# Designing a minibinder for a DUF6197 family protein

The target is a DUF6197 family protein from *Rhizobium ruizarguesonis*.

Target sequence: MNPIRILHVLTQAQELIRDPEHWAKEAYYATACGKIATINTATCFCMAGAVRKVMGTGEDPLPALRILRSLLPNGTHDNTEGPILVWNDFPERTHDEVMELFDKAKELARANAA

Starting binder: MVEVNVYVYEGRIVFELEADEPDEESVRRMRELAKAVAEALRRLGIKYKPRVYGDNIIILVLQ

All structures and binding effects here are computed, not measured.

## The face of the binder's sheet

Could Val6Ile strengthen binding? No, predicted binding stays about level. The binder's Val6, on strand 1, only grazes target Thr76, and isoleucine makes no lasting contact.

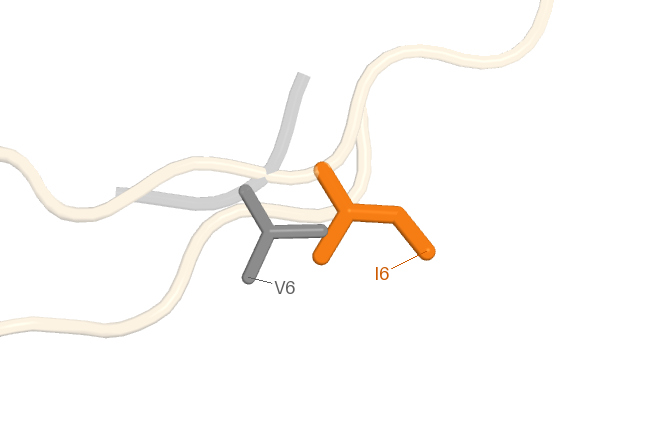
Val6Ile, with the old side chain gray and the new orange; target residues, blue in these close-ups, are too distant to appear. Only one of the repeated predictions is pictured each time, with dashes for its possible hydrogen bonds; the description keeps to bonds found in a majority of the models.

Which ranks higher, Glu10Pro/Tyr53Phe/Ile59Asn or the starting binder? The starting binder is predicted to be far stronger. Its Glu10 rests on target Phe90, Tyr53 hydrogen-bonds to target Asp89, and Ile59 lies against target Leu85 and Val86. The variant cannot be placed reliably, perhaps because it loses that hydrogen bond and puts a polar group against a hydrophobic patch.

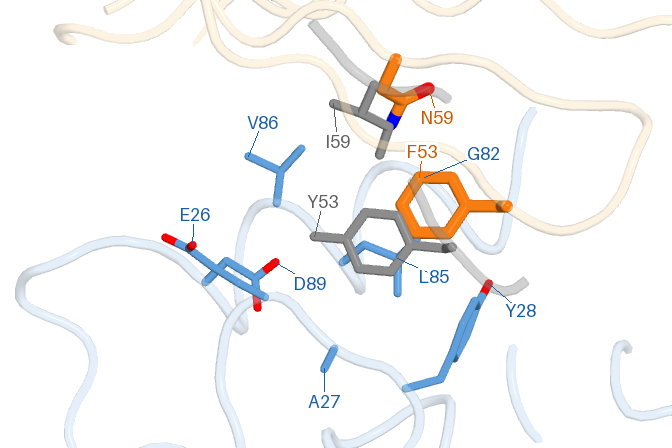
Tyr53Phe and Ile59Asn with target Tyr28, Leu85, Val86 and Asp89.

Before ordering Tyr9Phe/Glu10Phe/Arg51Lys, should we expect it to hurt binding? No, it is predicted to be essentially neutral. The binder's Tyr9 touches target Pro73, Val86 and Trp87, and the two phenylalanines together still cover these. On strand 3, Lys51 keeps arginine's salt bridge to target Glu26.

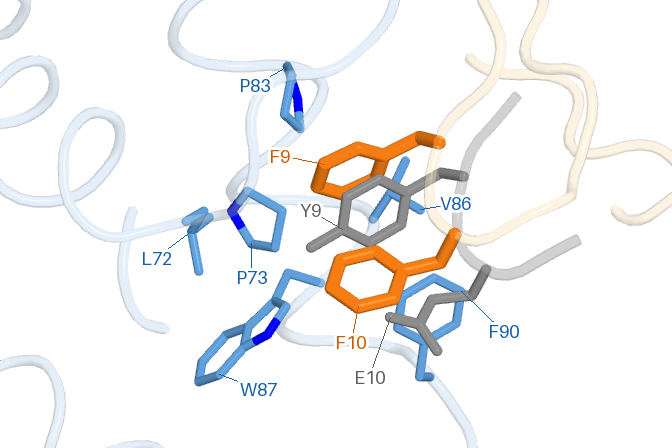
Tyr9Phe and Glu10Phe with target Pro73, Val86, Trp87 and Phe90.

Might Tyr9Trp/Arg51Tyr improve affinity? No, predicted binding falls sharply, and the binder's placement becomes uncertain. Tyrosine cannot form a salt bridge with target Glu26, and tryptophan may be too bulky beside target Pro73.

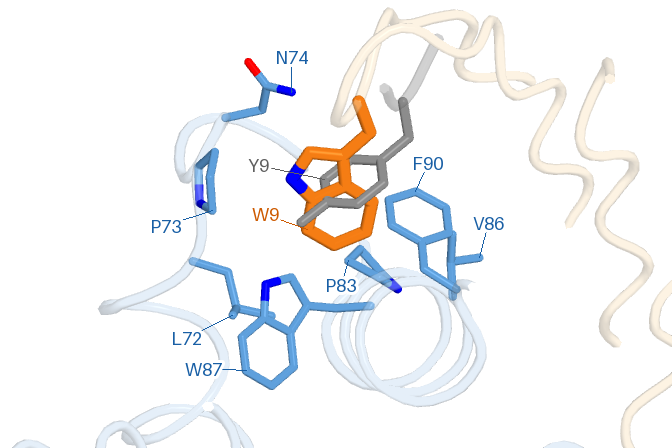
Tyr9Trp with target Pro73, Val86 and Trp87.

How does Tyr9Ile/Glu10Ser/Tyr53Ile rank against the starting binder? It is predicted to be weaker, with no dependable binding geometry. The binder's Tyr53 normally spreads over target Glu26, Ala27, Tyr28 and Leu85, and branched isoleucines probably replace the flat tyrosine rings poorly.

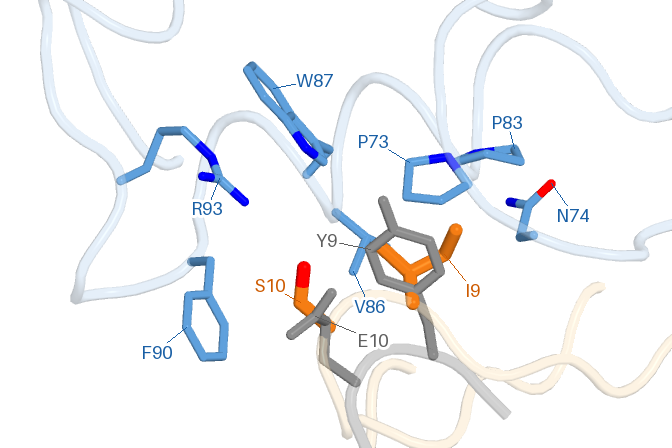
Tyr9Ile and Glu10Ser with target Pro73, Trp87 and Phe90.

Would Tyr9Lys/Tyr53Asp hurt binding? Yes, predicted binding suffers greatly, and no convincing complex emerges. Both rings give way to charges: lysine likely suits the surface around target Val86 badly, while aspartate may repel target Glu26 and Asp89.

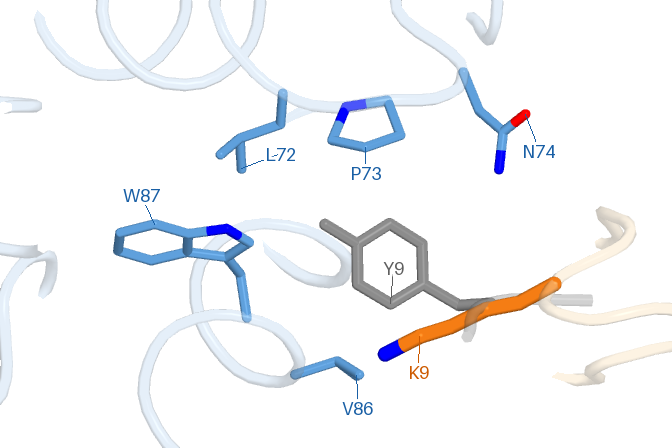
Tyr9Lys with target Pro73, Val86 and Trp87.

## Around the target's His77 and Asn79

Could Asn5Gln/Lys49His boost binding? No, the prediction barely moves. On the binder's strand 1, Asn5 leans on target His77, whereas the longer glutamine hydrogen-bonds to target Asn79, apparently an even trade. The binder's Lys49 only brushes target Glu26, so histidine has little to lose.

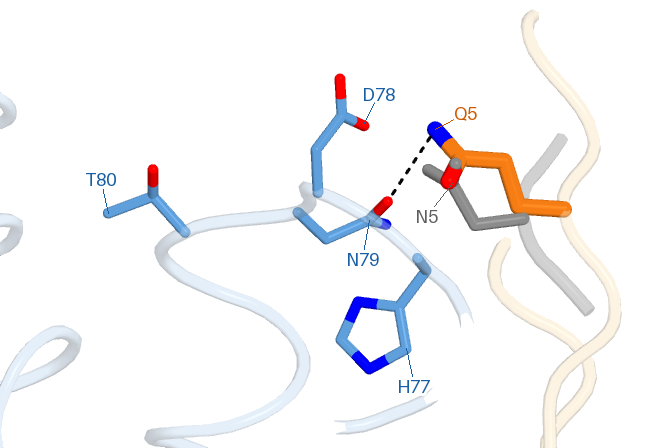
Asn5Gln with target His77 and Asn79.

Which is stronger, Asn5Asp/Glu16Lys/Lys49Met or the starting binder? Predictions favor the starting binder, and leave the variant's position unresolved. Every substitution alters a charge, including a reversal at the binder's Glu16, which skims target Gly82 and Pro83. Such light contacts do not explain the loss.

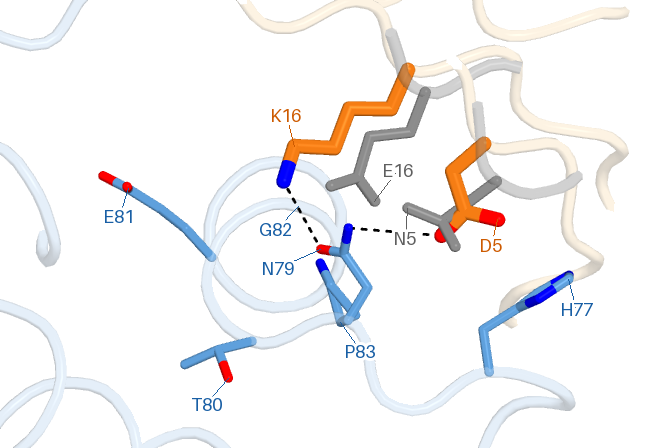
Glu16Lys and Asn5Asp with target His77, Asn79, Gly82 and Pro83.

Is there a binding cost to Tyr9Phe/Glu16Arg? Yes, a large predicted one, with no reliable docking. Phe9 was tolerated in different company, so suspicion falls on the positive charge at binder position 16, though it is not tested alone.

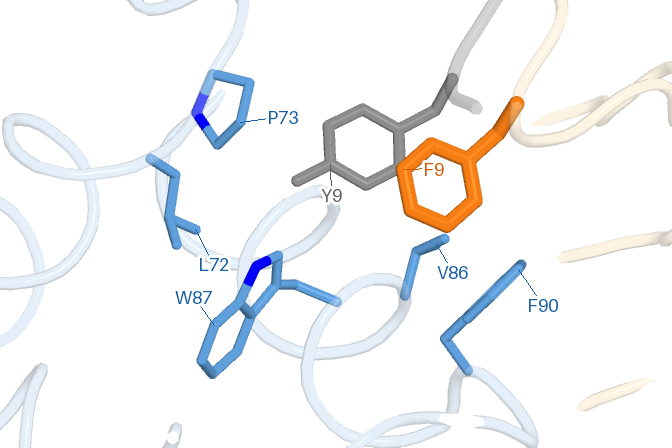
Tyr9Phe with target Pro73, Val86 and Trp87.

Might Asn5Tyr raise affinity? Yes, predicted binding improves, making this the best design so far. The binder's residue 5 trades target His77 for packing against Asn79, and its Tyr9 picks up target Phe90. A broad ring may cover this target loop better than an amide.

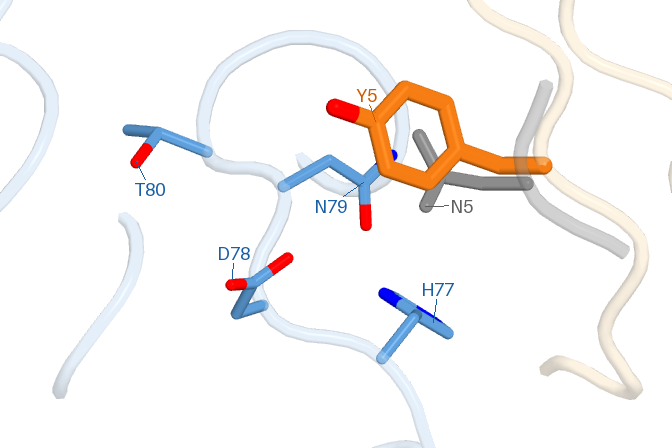
Asn5Tyr with target His77, Asn79 and Thr80.

## Strand 4 and the binder loop at residues 18–20

Where does Tyr7Gln/Glu16Tyr/Ile57Phe rank against the best design so far? Its predicted binding is weaker. The binder's Gln7 still touches target His77, and Phe57 adds target Gly82 to isoleucine's contacts with Glu81 and Leu85. Binder residue 16 exchanges a hydrogen bond to target Asn79 for packing on Gly82, Pro83 and Val86. The added bulk may not repay losing the binder's Tyr7 ring and Glu16 carboxylate.

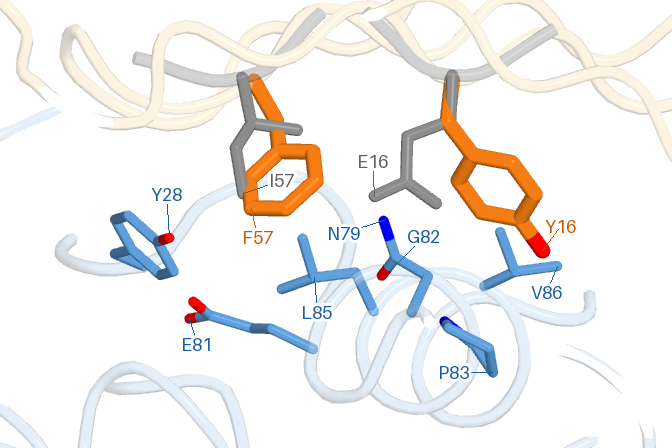
Ile57Phe and Glu16Tyr with target Glu81, Gly82, Leu85 and Val86.

Before ordering Glu18Asn/Tyr53Lys/Ile59Leu, should we expect weaker binding? Yes, it is predicted to be much weaker, without a trustworthy pose. The binder's Glu18 hardly reaches target Asn79, and leucine preserves hydrophobicity beside target Leu85 and Val86, leaving the lost Tyr53 ring as the likeliest cause.

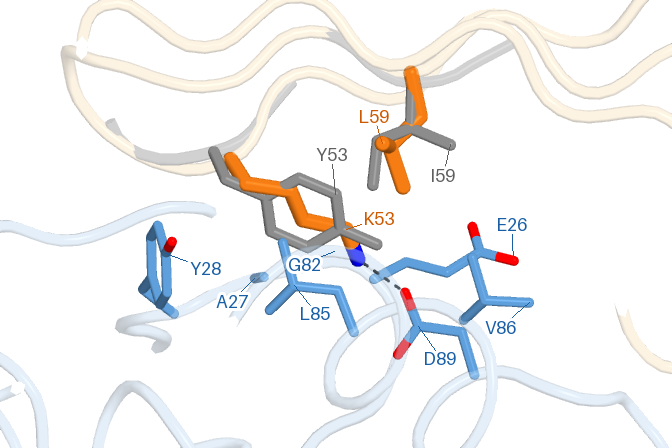
Tyr53Lys and Ile59Leu with target Tyr28, Leu85 and Asp89.

Could Arg12His/Ala19Phe/Ile57Thr strengthen binding? Yes, the predicted gain is large, and all three substitutions carry forward. On the binder's strand 2, His12 meets target Val86 where arginine met Phe90. The smaller Thr57 keeps target Leu85 but releases Glu81, and Phe19 has no stable partner.

The binder's Tyr7 now packs against target Thr80 and Pro83 and hydrogen-bonds to the Gly82 backbone, while its Tyr5 leaves target Asn79 and its Tyr9 leaves Trp87 and Phe90. The sheet may be seated better, but no single substitution can take the credit.

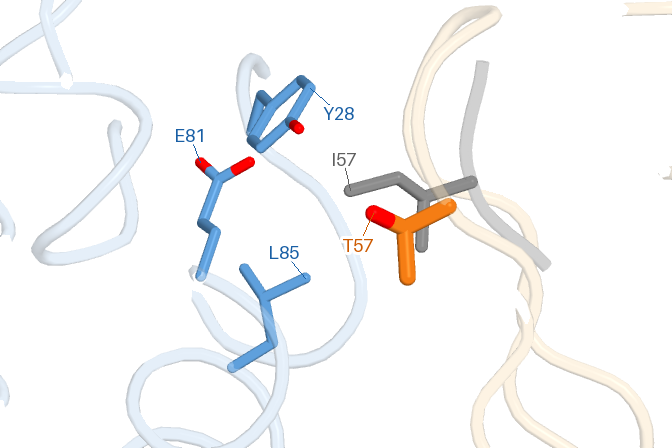
Ile57Thr with target Tyr28, Glu81 and Leu85.

Which binds more strongly, Asp20Gly/Pro50Val or the best design so far? The variant is predicted to, and takes over. The binder's Asp20 gives up a salt bridge to target Arg52 and contact with Pro61, and neither new residue holds onto the target. However, the binder's Phe19 now settles against target Pro61, Leu62 and Leu65. Glycine may let the loop bend toward this hydrophobic patch, although Val50 could also contribute.

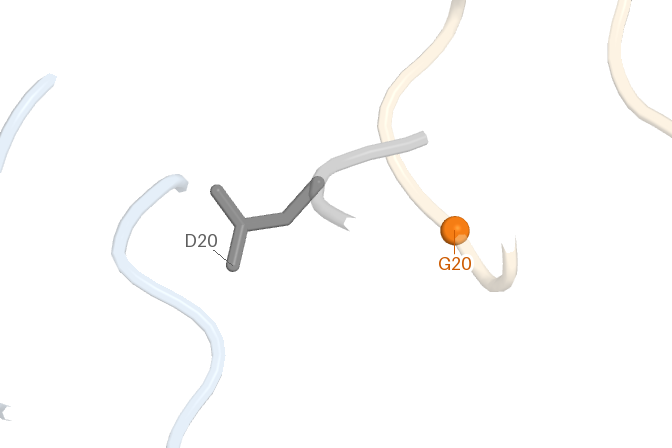
Asp20Gly, with the old binder laid onto the new pose and no target residue near enough to draw.

## From the target's Pro73 across to Glu26

Does Tyr9Ala/Glu10Arg/Tyr53Phe harm binding? Yes, predicted binding drops steeply. The binder's Tyr9 by now hydrogen-bonds to the backbone of target Pro73 and packs against Asn74, Pro83 and Val86, all of which alanine loses. Phe53 keeps its packing but cannot hydrogen-bond to target Asp89. The pose shifts, and Arg10's new contacts with target Phe90 and Glu92, the latter a salt bridge, do not appear to compensate.

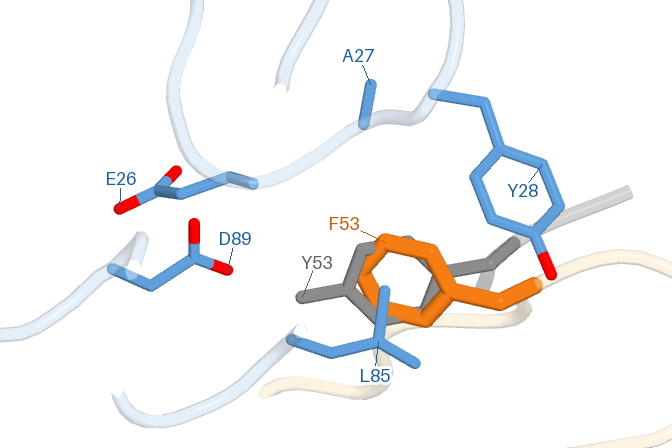
Tyr53Phe with target Glu26, Tyr28, Leu85 and Asp89.

Might Phe19Ala/Arg51Lys improve affinity? No, it likely reduces it. The binder's Phe19 spans target Pro61, Leu62, Leu65, Thr80 and Glu81, whereas alanine merely grazes Asp60 and Leu62. Lys51 preserves the salt bridges to target Glu26 and Asp89, so the missing ring is the more probable cause.

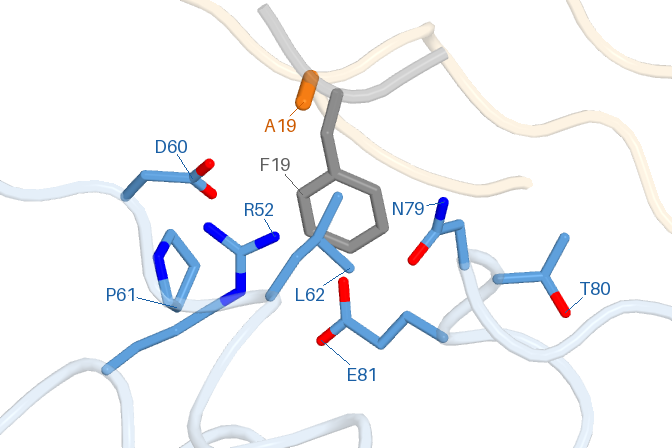
Phe19Ala with target Asp60, Pro61, Leu62 and Glu81.

How does Tyr9Phe/Arg51Lys compare with the best design so far? It is predicted to bind far more weakly. Lys51 again keeps its salt bridges, but Phe9 loses the hydrogen bond to target Pro73 and contact with Asn74. The binder's Phe19 also slips away from target Leu65, Thr80 and Glu81. Both substitutions were tolerated alongside Glu10Phe in the starting binder, which lacked that hydrogen bond, so the hydroxyl's value probably depends on the pose.

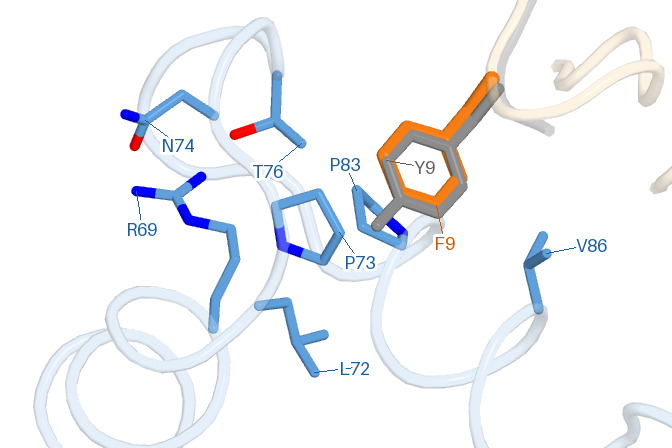
Tyr9Phe with target Pro73, Asn74, Pro83 and Val86.

## The whole interface

The best design overall carries Asn5Tyr/Arg12His/Ala19Phe/Asp20Gly/Pro50Val/Ile57Thr. It is predicted to bind far better than the starting binder, with a confidently modelled interface.

Final binder: MVEVYVYVYEGHIVFELEFGEPDEESVRRMRELAKAVAEALRRLGIKYKVRVYGDNTIILVLQ

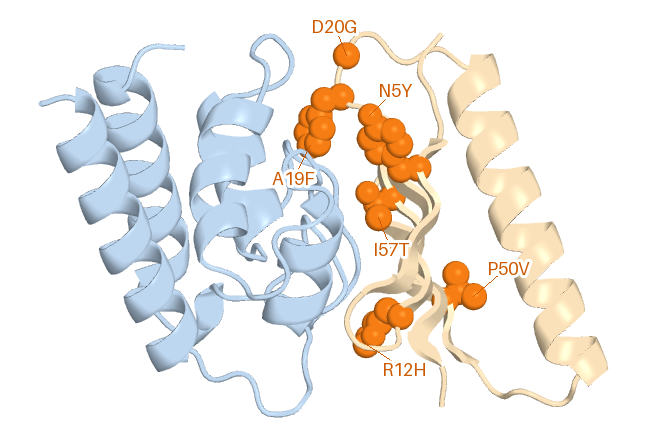
The final complex, with the target pale blue, the binder pale orange and side chains that differ from the start as orange spheres.

Predictions favor tyrosines at binder positions 7, 9 and 53, where each combines ring packing with a hydrogen bond, respectively to the target's Gly82 backbone, Pro73 backbone and Asp89 side chain. They also favor phenylalanine at binder position 19, against target Pro61, Leu62 and Leu65, with glycine next in the loop. Tyr5 helped when introduced, but has no steady contact in the final model.

The binder's His12 covers target Val86, and its compact Thr57 and hydrophobic Ile59 cover Leu85. Its Glu16 hydrogen-bonds to the backbone of target Glu81 and Gly82, despite the like charge nearby, and its positive Arg51 pairs with target Glu26 and Asp89.

Most substitutions were tested in groups, so individual preferences remain inferences. On that footing, the predictions argue against replacing the binder's Tyr53, removing its Tyr9 hydroxyl in the final pose, shrinking its Phe19, making its position 16 positive, or giving up its positive charge at 51 or hydrophobic side chain at 59.